A phenylalanine on a helix of the target, a VRR-NUC domain protein from Bacteroidota, sits among nonpolar side chains from a helical minibinder of 92 residues. All structures here are generated by computer, and all binding outcomes are predicted from them rather than measured.

Target sequence: MSEIQLQSKCFQWLWNNYPQTRRKFFHVPNGGSRNAVEGMQLKASGVVAGIPDCVLIHMGNAYGFEMKTQSGKVSPEQQKVHKVWQDDGTPVYIIRSFEEFQFEIFTIIGEPKKEVAA

Starting binder: VRLRPLTRDERATLRRIARLSPAQRRRLLRLMGRPPREEFAAFERAMRRYGIRSEIETLALFALYRRTYHLTLSVDEGARYVLARYRRALRQ

Computed backbone of the complex, before any changes:
């Protein structure tokens, strides 16, 4: 499964099963391929290399999610951002499977849209 | 390098996981998938070595490890970190 396929599956699942997260879980777009001048302009406007692919806002807290293939590596820029967020108390997760995403969402929010029947 | 104290929200996570029903616990355990499941097995072994036998306590501490420093600490280092913080929180 590619990174974009995994990300899309996670997003669609969250949208469908946790409607309270709509407009609170979002992809952080990268700047794309740019020449050096455009890259400097993006940095000057506040683009930061290594920001997690997706962010969840929940109950006043932010949660970062990096989507990776099973073999995908975390870049040095990502590692720097992850450490800064973790030290500030803001979680960052590396997500390499759909089930892993479901696990973290359960630990953050709990059951989807209604209680699990006992 | 430096490992901070738990935040208020992190302590709340411990309490929330510790209060899961048996059905919710089973569902959470089923959701782990392969990488987290292997990591959880190692974490559970570490918890037993450190005297924690409760499945729900182990699960809560694992969720805390995943929420805090699982990208930085090994499973055993993470187990010691969260257990130390958990024990400190119990004294308060």
């Amino acid at each position: 499964m590619s990174e974009i396929q995994l990300q899309s599956k996670c997003f669609q699942w969250l949208w469908n099963n946790y409607p309270q997260t709509r407009r609170k879980f979002f992809h952080v777009p990268n700047g794309g391929s740019r020449n050096a001048v455009e890259g400097m302009q993006l940095k000057a406007s506040g683009v930061v290399a290594g920001i997690p692919d997706c962010v969840l806002i929940h109950m006043g807290n932010a949660y970062g999610f990096e989507m990776k293939t099973q073999s995908g590596k975390v870049s040095p820029e990502q590692q720097k951002v992850h450490k800064v967020w973790q030290d500030d108390g803001t979680p960052v997760y590396i997500i390499r499977s759909f089930e892993e995403f479901q696990f973290e969402i359960f630990t953050i929010i709990g059951e989807p849209k209604k209680e699990v029947a006992a | 390098v430096r490992l901070r104290p738990l935040t208020r929200d992190e302590r709340a996570t411990l309490r929330r996981i510790a209060r899961l029903s048996p059905a919710q616990r089973r569902r959470l355990l089923r959701l782990m998938g392969r990488p987290p499941r292997e990591e959880f097995a190692a974490f559970e072994r570490a918890m037993r070595r450190y005297g924690i036998r409760s499945e729900i306590e182990t699960l809560a501490l694992f969720a805390l490890y995943r929420r805090t420093y699982h990208l930085t600490l090994s499973v055993d280092e993470g187990a010691r970190y969260v257990l130390a913080r958990y024990r400190r929180a119990l004294r308060q």

That phenylalanine is target Phe103. Each step makes mutations in the best design so far, initially the starting binder.

How does Asp9Pro/Ile17Leu alter the way the binder recognises the target?

Result: Predicted recognition worsens. In the starting binder's first helix, Asp9 hydrogen-bonds to target Asn61 and Ile17 rests against target Thr107. The variant cannot be placed reliably, so its contacts are unknown. Proline cannot form that side-chain bond and may disturb the helix.

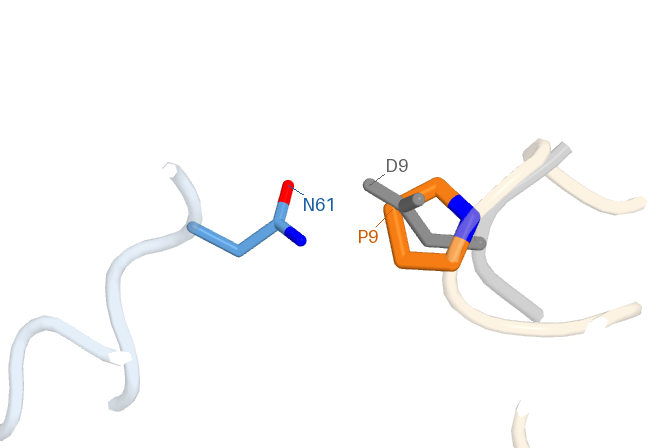
Asp9Pro near target Asn61, with the old side chain gray, the new one orange and the target residue blue. Dashes in these pictures mark polar contacts in a single prediction; the text counts only contacts that most of the models share.

How would Leu20Ala/Met32Tyr change the interaction with the target?

Result: It is predicted to weaken it greatly. Binder Leu20, in a loop, originally touches target Phe106, and Met32, in the second helix, touches target Phe103. No dependable arrangement emerges for the variant. Alanine may be too short to cover its ring, or tyrosine too rigid to replace methionine.

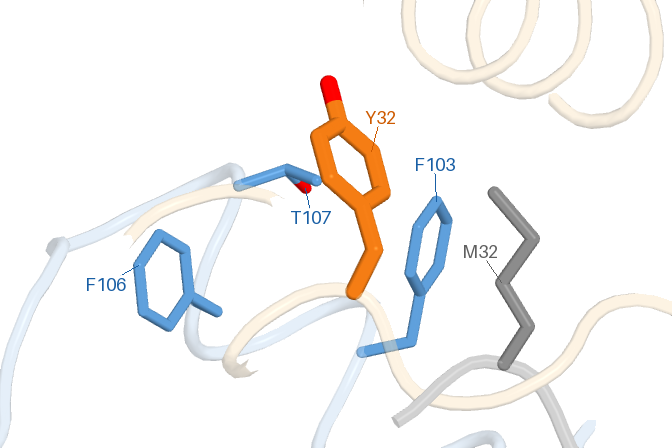
Met32Tyr overlaid on the earlier pose, beside target Phe103, Phe106 and Thr107.

A quick check on Arg66Lys/Arg67Met: gain, loss, or wash?

Result: A large predicted loss. In the binder's fourth helix, Arg66 forms salt bridges with target Glu100 and Glu104, while Arg67 hydrogen-bonds to target Tyr63 and leans on target Pro91. The variant's position is uncertain. Lysine keeps the charge but may span the glutamates less well, and methionine lacks arginine's hydrogen-bond donors.

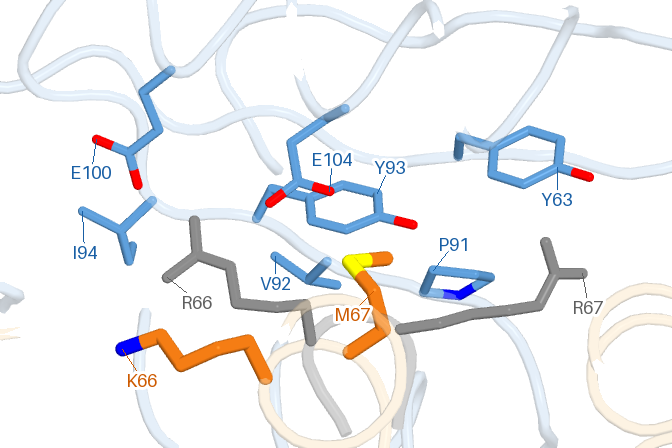
Arg66Lys/Arg67Met overlaid on the earlier pose, with target Tyr63, Pro91, Glu100 and Glu104.

Claim: the Leu28Val/His70Ile variant and the best design so far bind about equally. True or false?

Result: False; the variant is predicted to bind worse. Binder Leu28, in the second helix, nestles against target Phe103, Phe106 and Thr107, and His70, in the fourth, meets target Tyr93. The new contacts are unresolved, but valine's shorter reach or the loss of histidine's ring could loosen the fit.

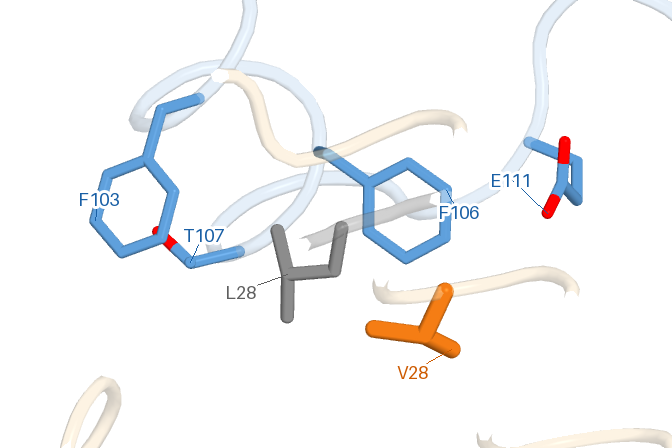
Leu28Val overlaid on the earlier pose, facing target Phe103, Phe106 and Thr107.

Is Gln24Ile/Leu28Arg a good idea or a bad idea for binding?

Result: A bad idea; predicted binding drops sharply. Gln24, in the binder's second helix, lies against target Phe106 and Glu111. The variant has no trustworthy placement, but arginine in place of Leu28 would put a charge against the target's phenylalanines, where burying it is probably costly.

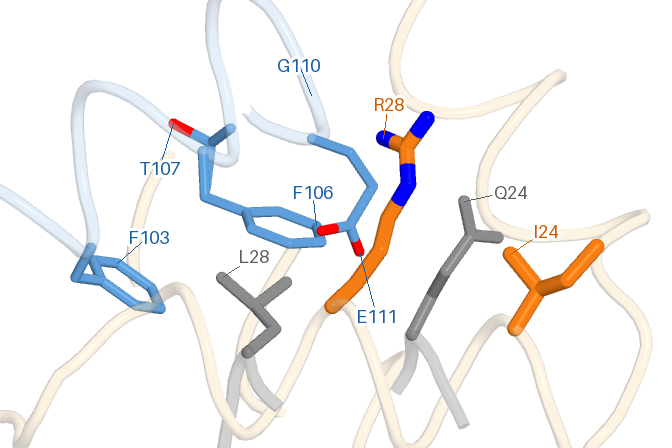
Gln24Ile/Leu28Arg overlaid on the earlier pose, with target Phe103, Phe106 and Glu111.

How should Arg27Ile/Leu71Val rank against the best design so far?

Result: Far below it in predicted binding. Binder Arg27, in the second helix, touches target Phe106 and forms a salt bridge with target Glu111. Leu71, in the fourth, contacts target His82, Val92 and Ile94. How the variant docks is unclear, though isoleucine cannot keep the charge pair and valine offers less surface.

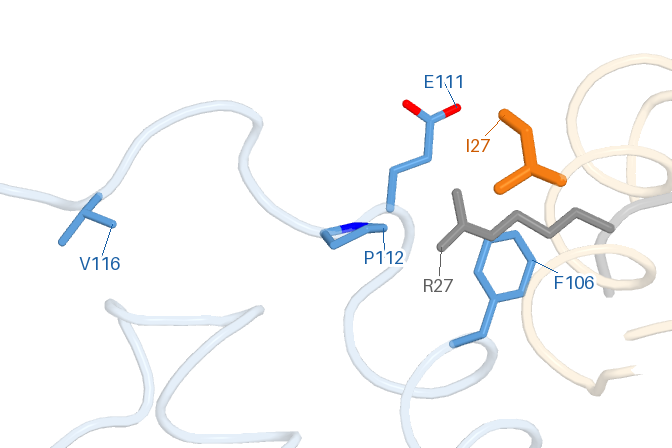
Arg27Ile near target Phe106 and Glu111.

What does Asp9Leu/Leu31Ala do to recognition of the target?

Result: Predicted recognition worsens greatly, so the starting binder stays. Leucine cannot reproduce Asp9's hydrogen bond to target Asn61. Alanine removes most of the second-helix side chain that covers target Gln102, Phe103 and Phe106. Either could matter, and the modelled complex is too uncertain to show new contacts.

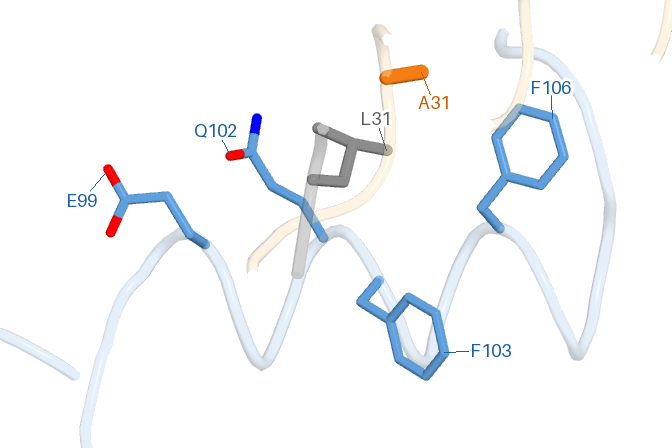
Leu31Ala overlaid on the earlier pose, beside target Gln102, Phe103 and Phe106.

How would Asp9Ser/Ala18Leu change the interaction?

Result: It is predicted to strengthen it, and both mutations are kept. Ser9 touches target Asn61 without aspartate's hydrogen bond, while position 18, also in the first helix, has no lasting target contact before or after. Binder Thr13 gains a hydrogen bond to the backbone of target Thr107, and binder Arg16 and Arg67 settle against target Ile109 and Tyr93, respectively. Binder Leu31 leaves target Phe106, and binder Thr72 loses its bond to target Gln86. The first helix may sit better, but neither mutation can take sole credit.

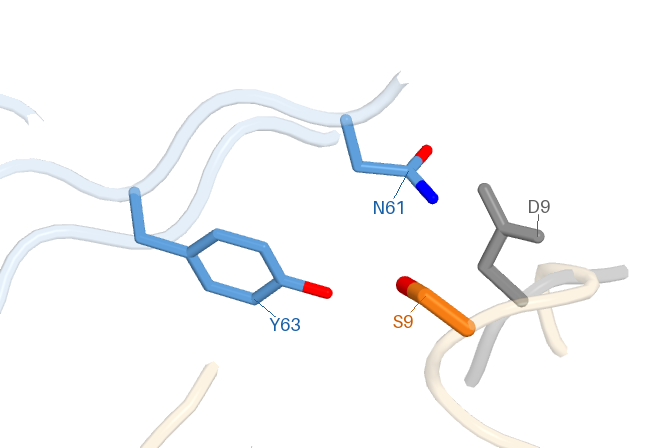
Asp9Ser beside target Asn61 and Tyr63.

A quick check on Gln24Ile/Leu31Asn: gain, loss, or wash?

Result: A predicted loss. Gln24's hydrogen bond to target Glu111 gives way to simple contact with Phe106 and Glu111, and binder Arg27 loses its salt bridge there. Leu31 covers target Gln102 and Phe103, whereas Asn31 only grazes target Glu99. A short polar group seems a poor partner for the aromatic patch.

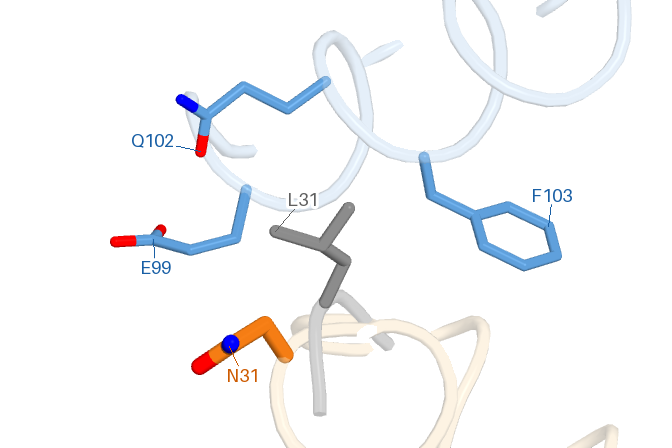
Leu31Asn with target Glu99, Gln102 and Phe103.

Claim: the Arg16Trp/Leu31Glu variant binds about as well as the best design so far. True or false?

Result: False; its computed binding is worse. Arg16, in the binder's first helix, hydrogen-bonds to the backbone of target Thr107, Ile108 and Ile109. Tryptophan instead lies against target Phe106, Thr107 and Gly110. Glu31 holds no steady contact, and binder Met32 shifts from target Phe103 to Trp13, Phe106 and Pro112. The new packing apparently does not repay the losses.

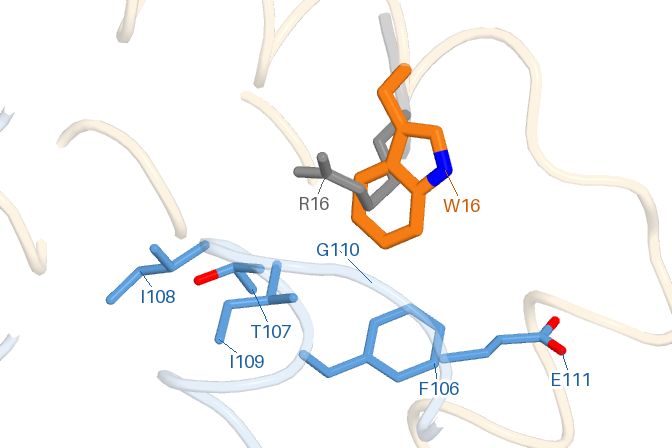
Arg16Trp along the target stretch from Phe106 to Glu111.

Leu28Val/Phe62Tyr: good idea or bad idea for binding?

Result: A bad idea; predicted binding drops. Val28 still touches target Phe103 and Phe106, and Tyr62, in the fourth helix, keeps its predecessor's contact with Phe103. Binder Tyr69 replaces Leu71 against target Ile94, and binder His70 gains a hydrogen bond to target Gln86. These contacts do not explain the drop.

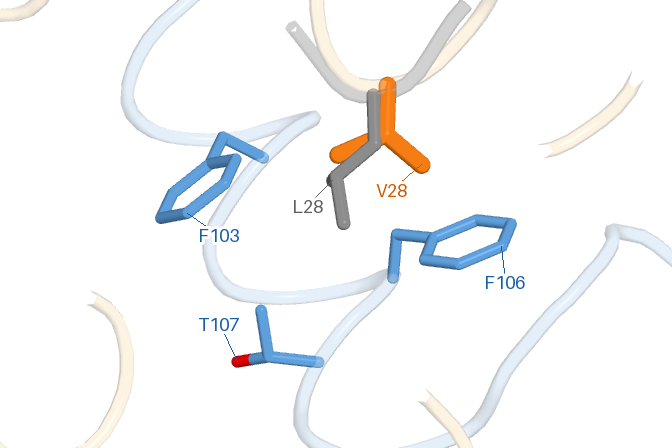
Leu28Val facing target Phe103, Phe106 and Thr107.

Where should Thr68Gln/Thr72Leu rank against the best design so far?

Result: Below it in predicted binding. Binder Thr68, in the fourth helix, and Thr72, in the following loop, only brush target Gln86. The longer Gln68 makes fuller contact with it, while Leu72 finds no regular partner. An exposed leucine might be unfavorable, but the contacts offer no clear cause.

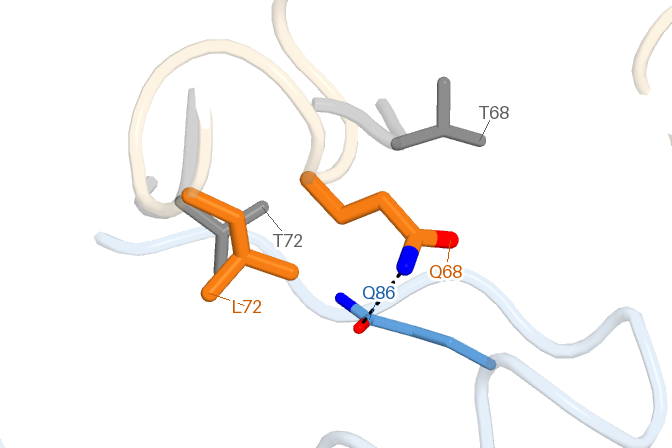
Thr68Gln/Thr72Leu near target Gln86, with the old binder overlaid on the new pose.

How does Ile17Val/Leu20Phe alter recognition of the target?

Result: Predicted recognition improves, and both mutations are carried forward. Val17 keeps the contact with target Thr107, and Phe20 keeps that with target Phe106, now ring to ring. Binder Arg8 gains hydrogen bonds to target Asn61 and the Gly60 backbone, and binder Ser9 reaches target Tyr63. Binder Thr13 and Arg16 lose their bonds to the Thr107 backbone, and binder Leu71 leaves target Ile94. The smaller valine may make room for phenylalanine, though their effects cannot be separated.

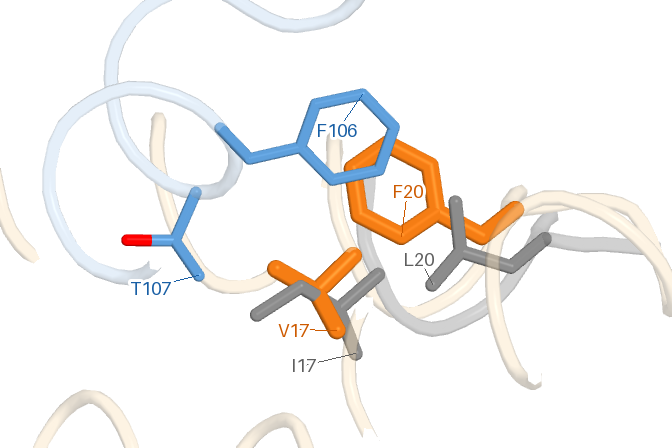
Ile17Val/Leu20Phe against target Phe106 and Thr107.

How would Val17Ile/Phe40Tyr change the interaction?

Result: It is expected to weaken it. Position 17 touches target Thr107 either way, and position 40, in the third helix, stays without steady contact. Binder Arg8, Arg66 and Arg67 lose hydrogen bonds to target Gly60, Ile94 and Gln86, respectively. That may outweigh the new contacts of binder Arg66 with target Phe103 and binder Tyr69 with target His82.

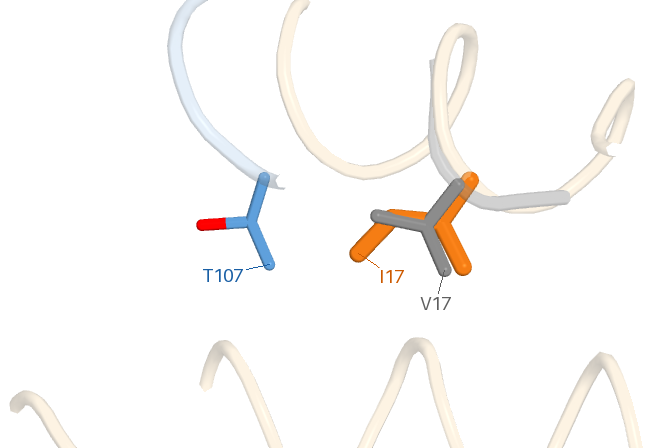
Val17Ile beside target Thr107.

A quick check on Arg16Glu/Tyr69Gly: gain, loss, or wash?

Result: A large predicted loss. Arg16 hydrogen-bonds to the backbone of target Ile108 and Ile109, while Glu16 merely skims that region. This is the end of a target helix, where free carbonyl oxygens should favor a positive charge. Gly69 gives up tyrosine's packing against target Val74 and Ile94 and may also destabilise the binder's fourth helix.

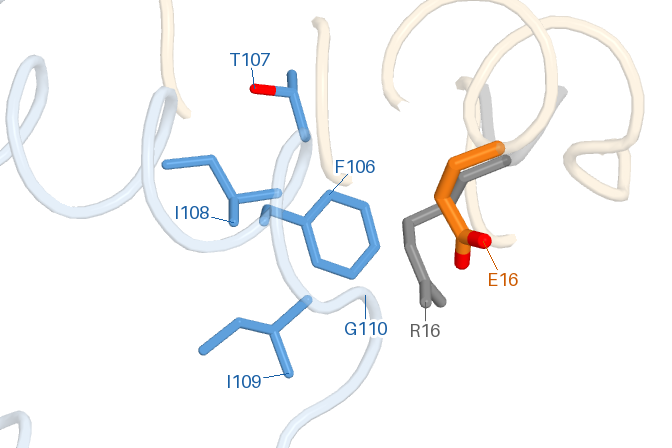
Arg16Glu near target Thr107, Ile108, Ile109 and Gly110.

Claim: the Ser9Asp/Phe20Leu variant and the best design so far bind about equally. True or false?

Result: False; the variant is predicted to bind far worse. Ser9 touches target Asn61 and Tyr63, whereas Asp9 keeps only Tyr63, adding a hydrogen bond. Leu20 still meets target Phe106, but without a ring. Binder Arg8 loses its bonds to target Gly60 and Asn61, and binder Thr7 leaves target Gly89. Both mutations restore starting residues, which suggests that Ser9, Phe20 or both matter.

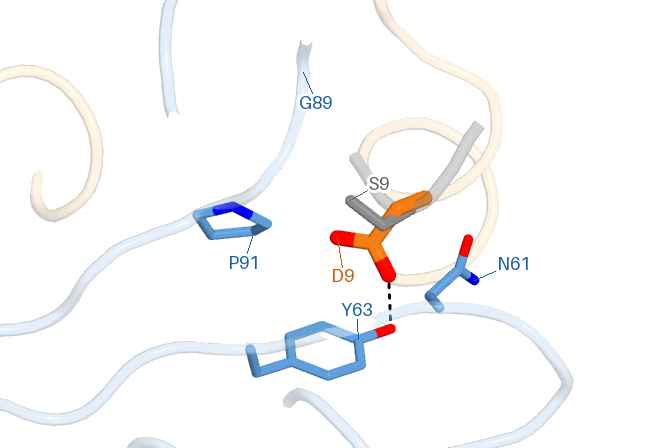
Ser9Asp with target Asn61, Tyr63, Gly89 and Pro91.

The best design overall carries Asp9Ser/Ile17Val/Ala18Leu/Leu20Phe. Its interface is modelled with confidence, and its predicted binding is far better than the starting binder's.

Final binder: VRLRPLTRSERATLRRVLRFSPAQRRRLLRLMGRPPREEFAAFERAMRRYGIRSEIETLALFALYRRTYHLTLSVDEGARYVLARYRRALRQ

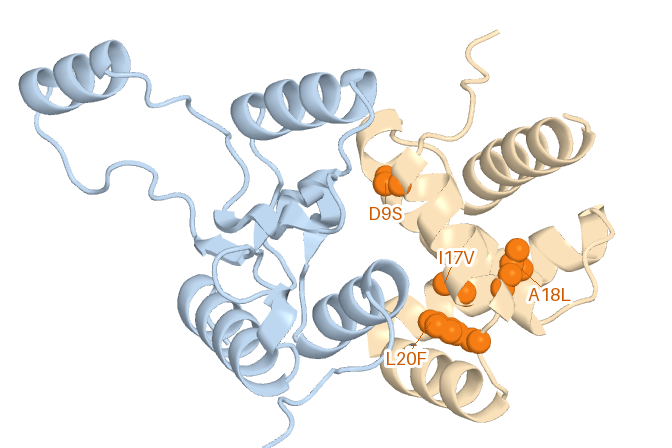
The final complex, with the target pale blue, the binder pale orange and side chains that differ from the start as orange spheres.

What does this target want from a binder? Because the mutations come in pairs, preferences at single positions are inferences. The predictions favor nonpolar cover over target Phe103, Phe106 and Thr107, supplied by binder Val17, Phe20, Leu28, Leu31, Met32, Phe62 and Ala63. Around that patch they favor binder arginines: Arg16 at the end of the target helix, Arg66 at target Glu100 and Glu104, Arg67 at target Tyr93, and Arg8 at target Gly60 and Asn61. A small, neutral serine appears to suit binder position 9, and a tyrosine at 69 covers target Val74 and Ile94.

The predictions disfavor shortening binder Leu28 or Leu31, placing polar or charged groups at either, replacing Arg16 with an acidic or bulky aromatic residue, and swapping Gln24 or Arg27 for isoleucine beside target Glu111.